# Shaping a nanobody against a tail protein

The target is a tail protein from a viral metagenome, possibly a single domain of it. The binding site combines strand residues with neighbouring loops, presenting polar, charged and hydrophobic groups close together.

Target sequence: MAENIVIGGTYPDLFMRNVSGTVDLFYRNPAGVETQITSGGSMLVPWREDEFTAGAGQTAFTLSFAPPDTNSVTLSVNGVLYDDVADWTVVGTAVTWLDTPFALEVGDKVLIRYISA

Starting nanobody: QVQLQESGGGLVQPGGSLRLSCAASGTIDTNNAMGWYRQAPGKERELVASINYLGITNYAESVEGRFTISRDNVKNTLYLQMNSLKPEDTAMYYCRDYLYNSWGQGTQVTVSS

Computed backbone of the complex, before any changes:
Amino acid sequence: MAENIVIGGTYPDLFMRNVSGTVDLFYRNPAGVETQITSGGSMLVPWREDEFTAGAGQTAFTLSFAPPDTNSVTLSVNGVLYDDVADWTVVGTAVTWLDTPFALEVGDKVLIRYISA
Amino acid sequence: QVQLQESGGGLVQPGGSLRLSCAASGTIDTNNAMGWYRQAPGKERELVASINYLGITNYAESVEGRFTISRDNVKNTLYLQMNSLKPEDTAMYYCRDYLYNSWGQGTQVTVSS
């Protein structure tokens, strides 16, 4: 019989919960919001990858999820990485290609990788 | 900077084959990502095929299965093997280096009887 193990108190804590026969690690923030850290004993790291085929001069792209840490977002065009802020920006799900290196051509592949909640 | 020169274009009958070459010179990066683009009269220039630093390729849907992009890093040359050519493949074909954003001057491919 598996039991919950709680580490902490009224402040942020880490705890384990048995979910249908699998013990997983959770984080609870000061507001009591729980985040599952493992599932089936493995780390939950929701890596995302959105691929776009550009139209001529396209500048706007919408991500499937909003990255909580925009510093982890990478963008490539046809397999070449470009600098955030200088060449492109991201706010929420909105990614903007700034045309500073060049305007996109029809068919250019824009690949964006990130971590999301 | 890099200079790119395309060759191998010409007139070919439908169903025929051509191999385009793109010779790179100047400030050489032989493992760069490169691509082939084409522009038919009255149309926007479009990606045909690309190859990245790792050799991973992408193709336009209209050419997939018929065209093959490759490169020879010793000769600093990018290739486009074009098989089963169709009249709609008629266009000026351009080579592009993504690292320096350099373009060649183009080579004409004409597919007609």
């Amino acid at each position: 019989m598996a039991e919950n193990i709680v580490i902490g108190g009224t402040y942020p804590d880490l705890f384990m919960r048995n979910v249908s026969g699998t013990v997983d690690l959770f984080y609870r923030n000061p507001a009591g919001v729980e985040t599952q850290i493992t599932s089936g004993g493995s780390m939950l790291v929701p890596w995302r990858e959105d691929e776009f085929t550009a139209g001529a001069g396209q500048t706007a792209f919408t991500l499937s999820f909003a990255p909580p840490d925009t510093n982890s977002v990478t963008l490539s065009v046809n397999g070449v990485l470009y600098d955030d802020v200088a060449d492109w920006t991201v706010v929420g799900t909105a990614v903007t290609w700034l045309d500073t290196p060049f305007a996109l051509e029809v068919g250019d592949k824009v690949l964006i990788r990130y971590i999301s909640a | 900077q890099v200079q790119l020169q395309e060759s191998g274009g010409g007139l070919v009958q439908p169903g025929g084959s051509l191999r385009l070459s793109c010779a790179a010179s100047g400030t050489i990066d032989t493992n760069n990502a490169m691509g082939w683009y084409r522009q038919a009269p009255g149309k926007e220039r479009e990606l045909v095929a690309s190859i990245n630093y790792l050799g991973i390729t992408n193709y336009a849907e209209s050419v997939e299965g018929r065209f093959t992009i490759s490169r020879d890093n010793v000769k600093n040359t990018l290739y486009l093997q074009m098989n089963s050519l169709k009249p709609e493949d008629t266009a000026m074909y351009y080579c592009r280096d993504y690292l320096y954003n350099s373009w060649g001057q183009g080579t004409q491919v004409t597919v007609s009887s």

Residues are numbered sequentially along each chain, without an antibody numbering scheme. All structures and binding effects here are computed, not measured.

At the start, the nanobody's framework lies against the target's Glu105 to Asp108. Among its binding loops, CDR2 reaches the target's Val80, while CDR3 meets Asn78, Val80, Phe102 and Asp108. Each candidate makes replacements in the current lead, the best nanobody so far.

## 1. Binder positions 30 and 99

Where does a candidate with threonine 30 to serine and leucine 99 to valine land relative to the starting design? Above it, by prediction, so it becomes the current lead and both replacements carry forward.

Each shortens a side chain, in CDR1 and CDR3 respectively. Neither position holds a steady contact with the target before or after, so contacts do not explain the gain.

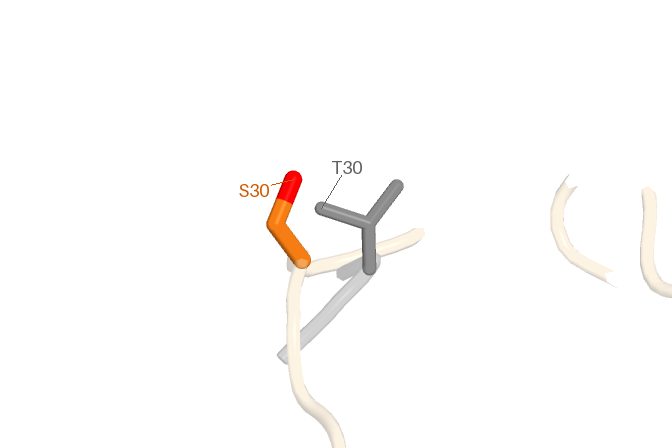
Threonine 30 to serine, with the old side chain gray and the new one orange; target residues, blue in the close-ups, are too distant to appear here. The close-ups each come from a single predicted structure, whose polar contacts are dashed; the text goes by what most predictions agree on, which may be fewer bonds.

## 2. Binder positions 53 and 98

If the binder carried tyrosine 53 to proline and tyrosine 98 to glutamine, would it bind more strongly? No, predicted binding weakens sharply.

In the current lead, Tyr53 in CDR2 grazes the target's Gly79 and Val80, and Tyr98 in CDR3 rests against Asn78 and Val80. The candidate cannot be placed reliably on the target. Proline restricts the backbone and might distort CDR2, but this pair cannot separate the two effects.

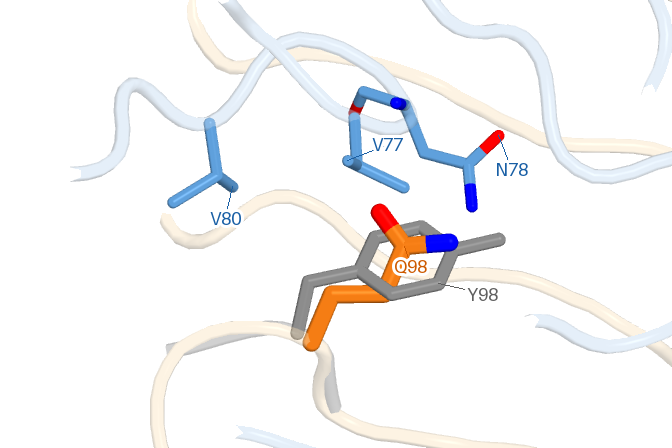
Tyrosine 98 to glutamine, overlaid on the earlier pose beside the target's Val77, Asn78 and Val80.

## 3. Binder positions 96 and 98

Would you keep or drop arginine 96 to leucine with tyrosine 98 to tryptophan? Drop the pair, as modelled binding suffers badly.

Arg96 in CDR3 forms a salt bridge with the target's Asp108 and leans on Phe102. Leucine cannot supply that charge, and tryptophan may be too bulky beside the target's Asn78 and Val80. No dependable pose emerges to test either idea.

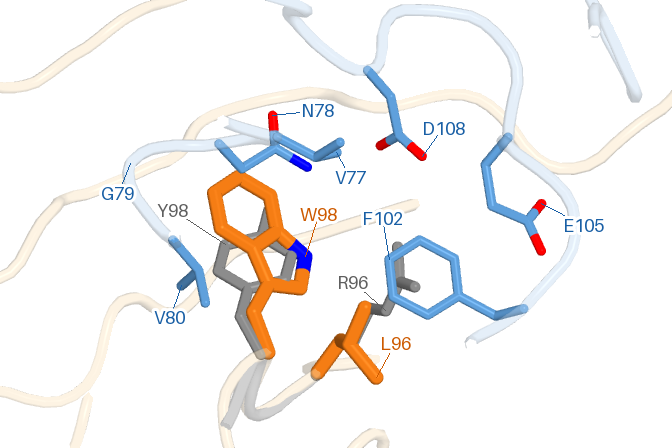
Arginine 96 to leucine and tyrosine 98 to tryptophan, overlaid on the earlier pose near the target's Asn78, Val80, Phe102 and Asp108.

## 4. Binder positions 53 and 98

How do tyrosine 53 to alanine and tyrosine 98 to aspartate affect the favourability of binding? It is computed to fall steeply, with no clear binding arrangement.

Both rings near the target's Val80 disappear. Aspartate also puts a negative charge close to the acidic Asp108 region of the target, which may be unwelcome.

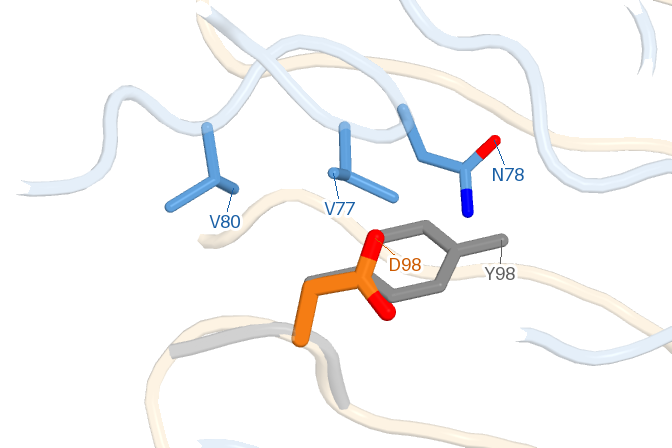
Tyrosine 98 to aspartate, overlaid on the earlier pose beside the target's Val77, Asn78 and Val80.

## 5. Binder positions 53 and 58

Where does tyrosine 53 to proline with asparagine 58 to arginine land against the current lead? Far below it in the prediction, and its placement is uncertain.

Asn58 in CDR2 lies against the target's Lys109, so arginine could bring two positive charges together. Proline 53 is also shared with candidate 2, leaving both replacements under suspicion.

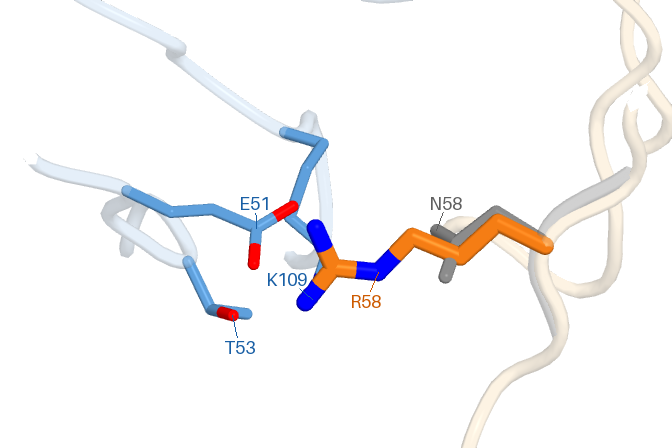
Asparagine 58 to arginine, overlaid on the earlier pose near the target's Glu51, Thr53 and Lys109.

## 6. Binder positions 54 and 98

Would leucine 54 to asparagine and tyrosine 98 to lysine strengthen binding? No, it is expected to become much weaker, and the model finds no trustworthy pose.

Leu54 in CDR2 has no lasting target contact, whereas Tyr98 sits against the target's Asn78 and Val80. Lysine is therefore the likelier cause, perhaps because its charge would be partly buried.

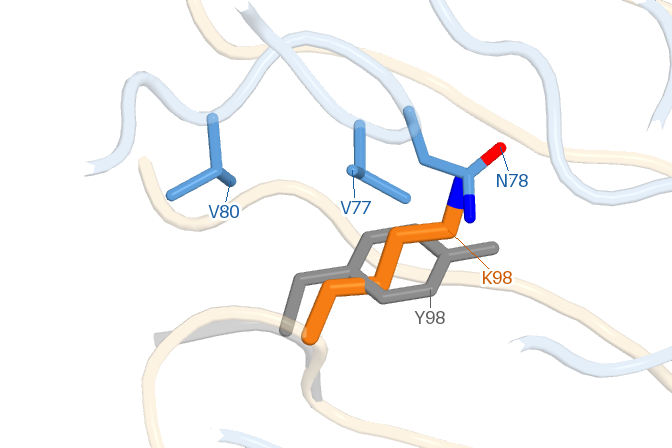
Tyrosine 98 to lysine, overlaid on the earlier pose beside the target's Val77, Asn78 and Val80.

## 7. Binder positions 53 and 101

Is a candidate with tyrosine 53 to glutamate and asparagine 101 to threonine one to keep? No, predicted binding suffers greatly, and the complex is poorly defined.

Glutamate brings charge where tyrosine brushes the target's uncharged Gly79 and Val80. In CDR3, branched threonine may not reproduce the fit of Asn101 against the target's Phe102.

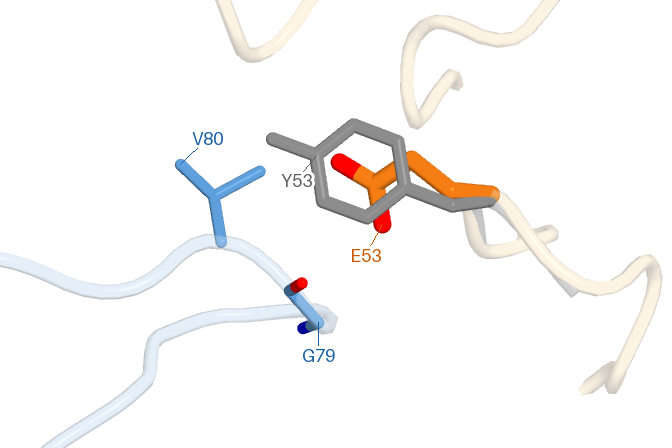
Tyrosine 53 to glutamate, overlaid on the earlier pose near the target's Gly79 and Val80.

## 8. Binder positions 31 and 98

What do asparagine 31 to arginine and tyrosine 98 to glutamine do to the favourability of binding? It rises greatly in the model. This candidate becomes the current lead, and both replacements carry forward.

Where Tyr98 packed against the target's Asn78 and Val80, Gln98 hydrogen-bonds to Asn78, Tyr82 and the backbone of Val77, and rests on Phe102. Its flexible side chain ends in a neutral amide that both donates and accepts hydrogen bonds. Position 31 in CDR1 goes from no steady contact to a light touch on the target's Val80.

Elsewhere, the binder's Ser50 settles against Asn78 and its Asn52 hydrogen-bonds to the Gly79 backbone. Its Glu44 leaves the target's Ala56, and its Arg96 leaves Phe102.

The contacts point to glutamine, although Arg31 may contribute. Candidate 2 had the same glutamine, suggesting that Pro53 was the problem there or that Gln98 needs Arg31.

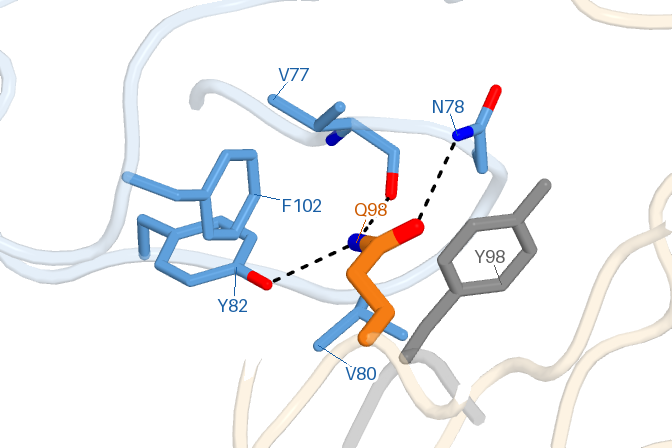
Tyrosine 98 to glutamine among the target's Val77, Asn78, Val80, Tyr82 and Phe102.

## 9. Binder positions 53 and 58

Where does tyrosine 53 to threonine with asparagine 58 to serine land? Below the current lead, by prediction.

Both side chains shrink. Thr53 loses tyrosine's faint contact with the target's Gly79, and Ser58 only skims Lys109, where asparagine packed. The binder's Arg96 also loses its salt bridge to Asp108, so trimming CDR2 may shift the wider interface.

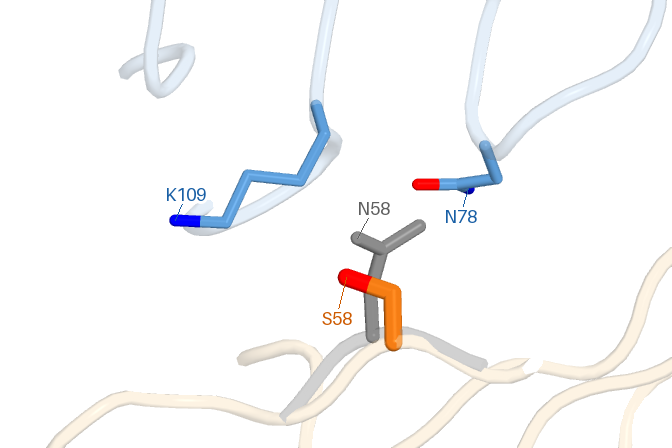
Asparagine 58 to serine near the target's Asn78 and Lys109.

## 10. Binder positions 50 and 101

If the binder carried serine 50 to lysine and asparagine 101 to serine, would binding get stronger? No, it is modelled as far weaker, with no settled pose.

Little Ser50 in CDR2 sits against the target's Asn78, where lysine could crowd the interface and repel nearby Lys109. Serine 101 offers the target's Phe102 less surface than asparagine does.

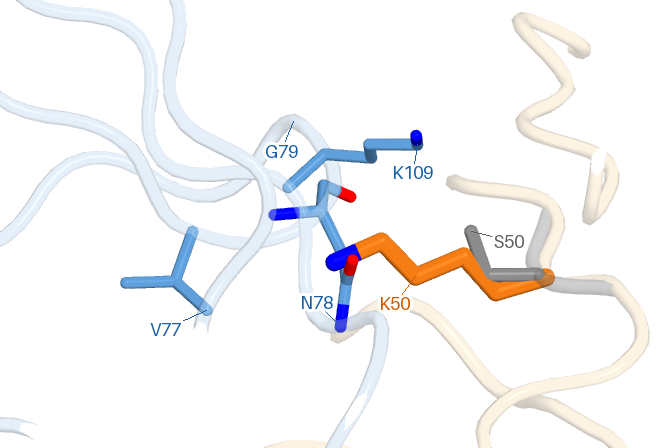
Serine 50 to lysine, overlaid on the earlier pose near the target's Val77, Asn78, Gly79 and Lys109.

## 11. Binder positions 32 and 101

Would you keep asparagine 32 to aspartate with asparagine 101 to serine? Drop them, since expected binding is much poorer and the pose is unreliable.

Asn32 in CDR1 just reaches the target's hydrophobic Val80, a poor partner for a charge. Serine 101 recurs from candidate 10, hinting that Asn101's contact with the target's Phe102 matters, though it is never changed alone.

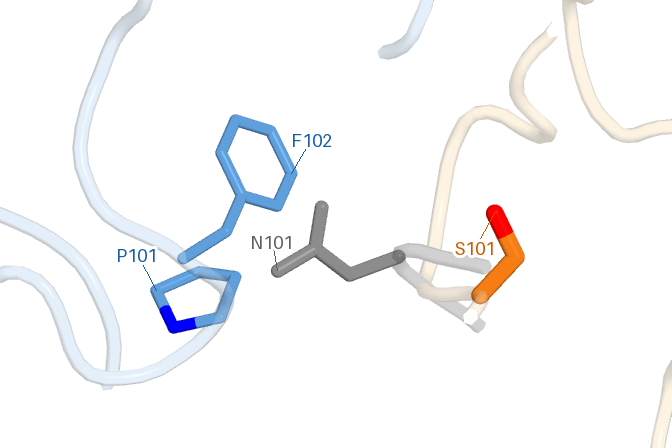
Asparagine 101 to serine, overlaid on the earlier pose beside the target's Pro101 and Phe102.

## 12. Binder positions 58 and 98

How is the favourability of binding affected by asparagine 58 to lysine and glutamine 98 to tyrosine? It drops heavily in the calculation, and no convincing complex forms.

Restoring tyrosine removes the amide that bonds to the target's Val77, Asn78 and Tyr82. Earlier leads held a pose with Tyr98, however, so repulsion between the new Lys58 and the target's Lys109 may add to the loss.

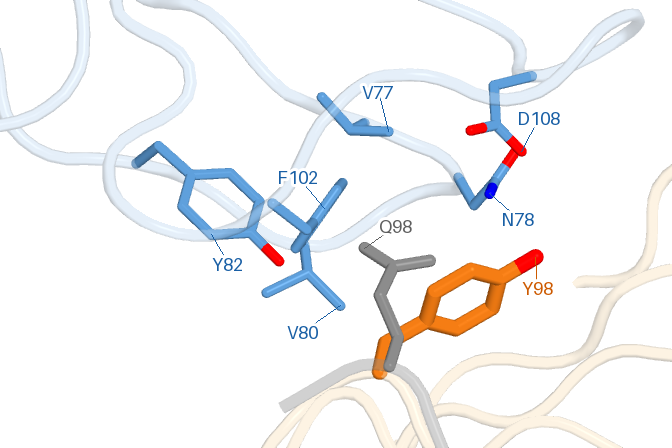
Glutamine 98 to tyrosine, overlaid on the earlier pose among the target's Val77, Asn78, Tyr82 and Phe102.

## 13. Binder positions 58 and 96

Where does asparagine 58 to tyrosine with arginine 96 to phenylalanine stand? It is predicted to fall well below the current lead, without a credible pose.

Phenylalanine cannot maintain the salt bridge to the target's Asp108. Tyrosine puts a large ring where a compact amide meets Lys109, and may not fit.

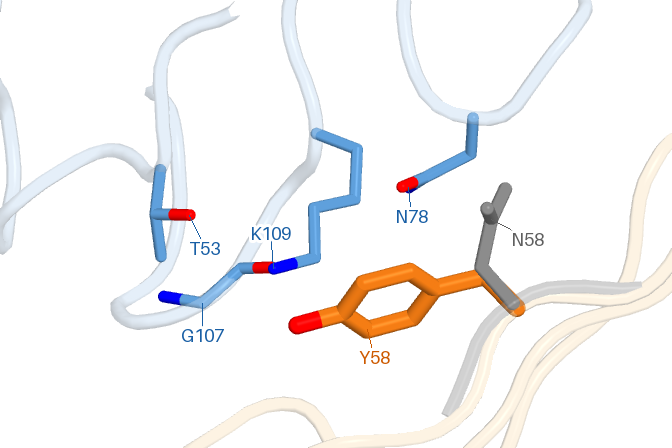
Asparagine 58 to tyrosine, overlaid on the earlier pose near the target's Thr53, Asn78, Gly107 and Lys109.

## 14. Binder positions 52 and 58

Would asparagine 52 to glutamine and asparagine 58 to glutamine tighten binding? No, computed binding weakens instead.

Each keeps its amide but grows by one carbon. Gln58 still packs against the target's Lys109, but Gln52 loses the hydrogen bond to the Gly79 backbone and only brushes Asn78 and Gly79. The binder's Ser50 leaves Asn78 and its Arg96 loses the Asp108 salt bridge, while its Glu44 regains Ala56. Length appears to matter even when the chemistry is conserved.

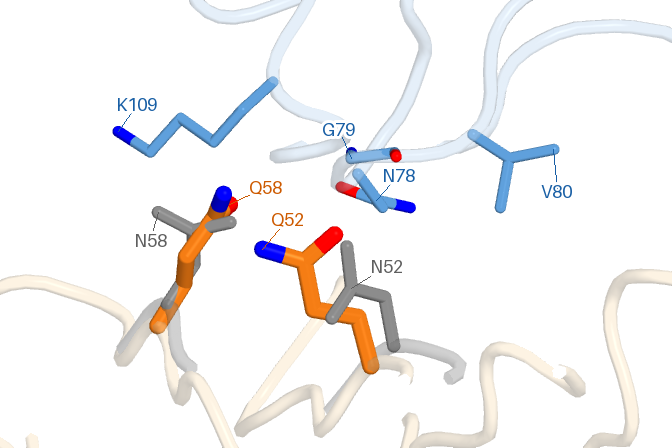
Asparagines 52 and 58 to glutamine near the target's Asn78, Gly79, Val80 and Lys109.

## 15. Binder positions 50 and 58

Should serine 50 to aspartate and asparagine 58 to threonine be kept or dropped? Dropped, because predicted binding declines severely and the pose is unresolved.

Aspartate might seem a partner for the target's Lys109, but it adds bulk and charge where Ser50 meets Asn78. Threonine may also fit Lys109 less well than asparagine does.

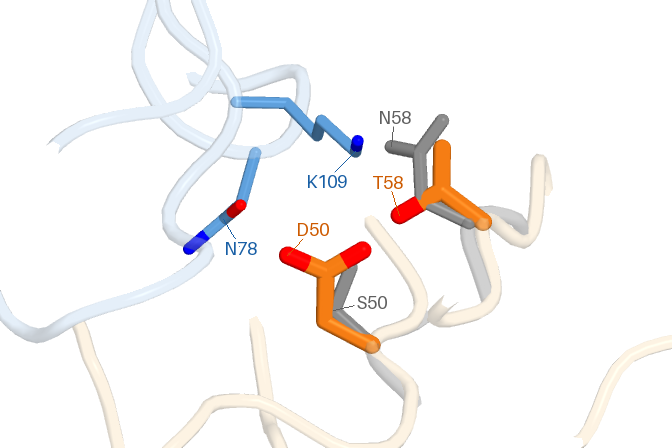
Serine 50 to aspartate and asparagine 58 to threonine, overlaid on the earlier pose near the target's Asn78 and Lys109.

## 16. Binder positions 33 and 96

How does the favourability of binding respond to alanine 33 to tryptophan and arginine 96 to methionine? It goes down markedly in the model, which cannot position the binder with confidence.

Ala33 in CDR1 lightly meets the target's Asn78 and Val80, probably leaving little room for tryptophan. Methionine retains much of arginine's reach but lacks the charge that pairs with the target's Asp108.

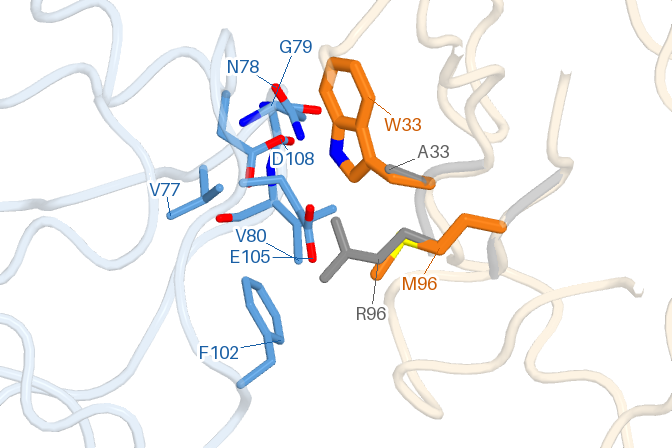
Alanine 33 to tryptophan and arginine 96 to methionine, overlaid on the earlier pose near the target's Asn78, Val80, Phe102 and Asp108.

## The resulting design

Candidate 8 is the best overall, with a confidently modelled interface and much better predicted binding than the start. It carries Ser30, Arg31, Gln98 and Val99.

Final nanobody: QVQLQESGGGLVQPGGSLRLSCAASGTIDSRNAMGWYRQAPGKERELVASINYLGITNYAESVEGRFTISRDNVKNTLYLQMNSLKPEDTAMYYCRDQVYNSWGQGTQVTVSS

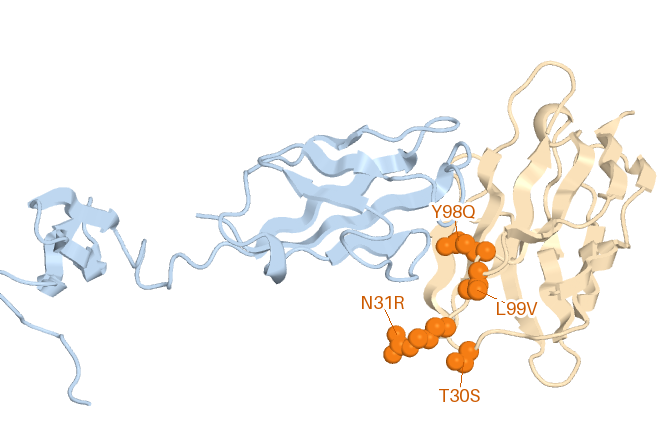
The whole final complex, with the target pale blue, the binder pale orange and side chains that differ from the start as orange spheres.

## What this target wants from a binder

The predictions favour a precise polar fit around the target's Val77 to Gly79. The best design has glutamine at binder position 98 for its hydrogen bonds, asparagine at 52 to reach the Gly79 backbone, and small serine at 50 against Asn78. The models also favour arginine at 96 opposite the target's Asp108, and asparagines at 58 and 101 against Lys109 and Phe102.

The framework supplies the rest, though it is never varied. Its Arg45 pairs with the target's Glu105, on which Tyr37 and Trp103 also rest, and Tyr37 hydrogen-bonds to Asp108. Its Glu44 and Glu46 flank the target's Val106, while Leu47 bonds to Val106 backbone to backbone and lies against Gly107.

The predictions disfavour hydrophobic substitutes for the binder's Arg96, charge at 50 or 98, positive charge at 58, bulk at 33, and replacing Tyr53, despite its light contact. Because every replacement comes with a partner, these preferences remain inferences from pairs.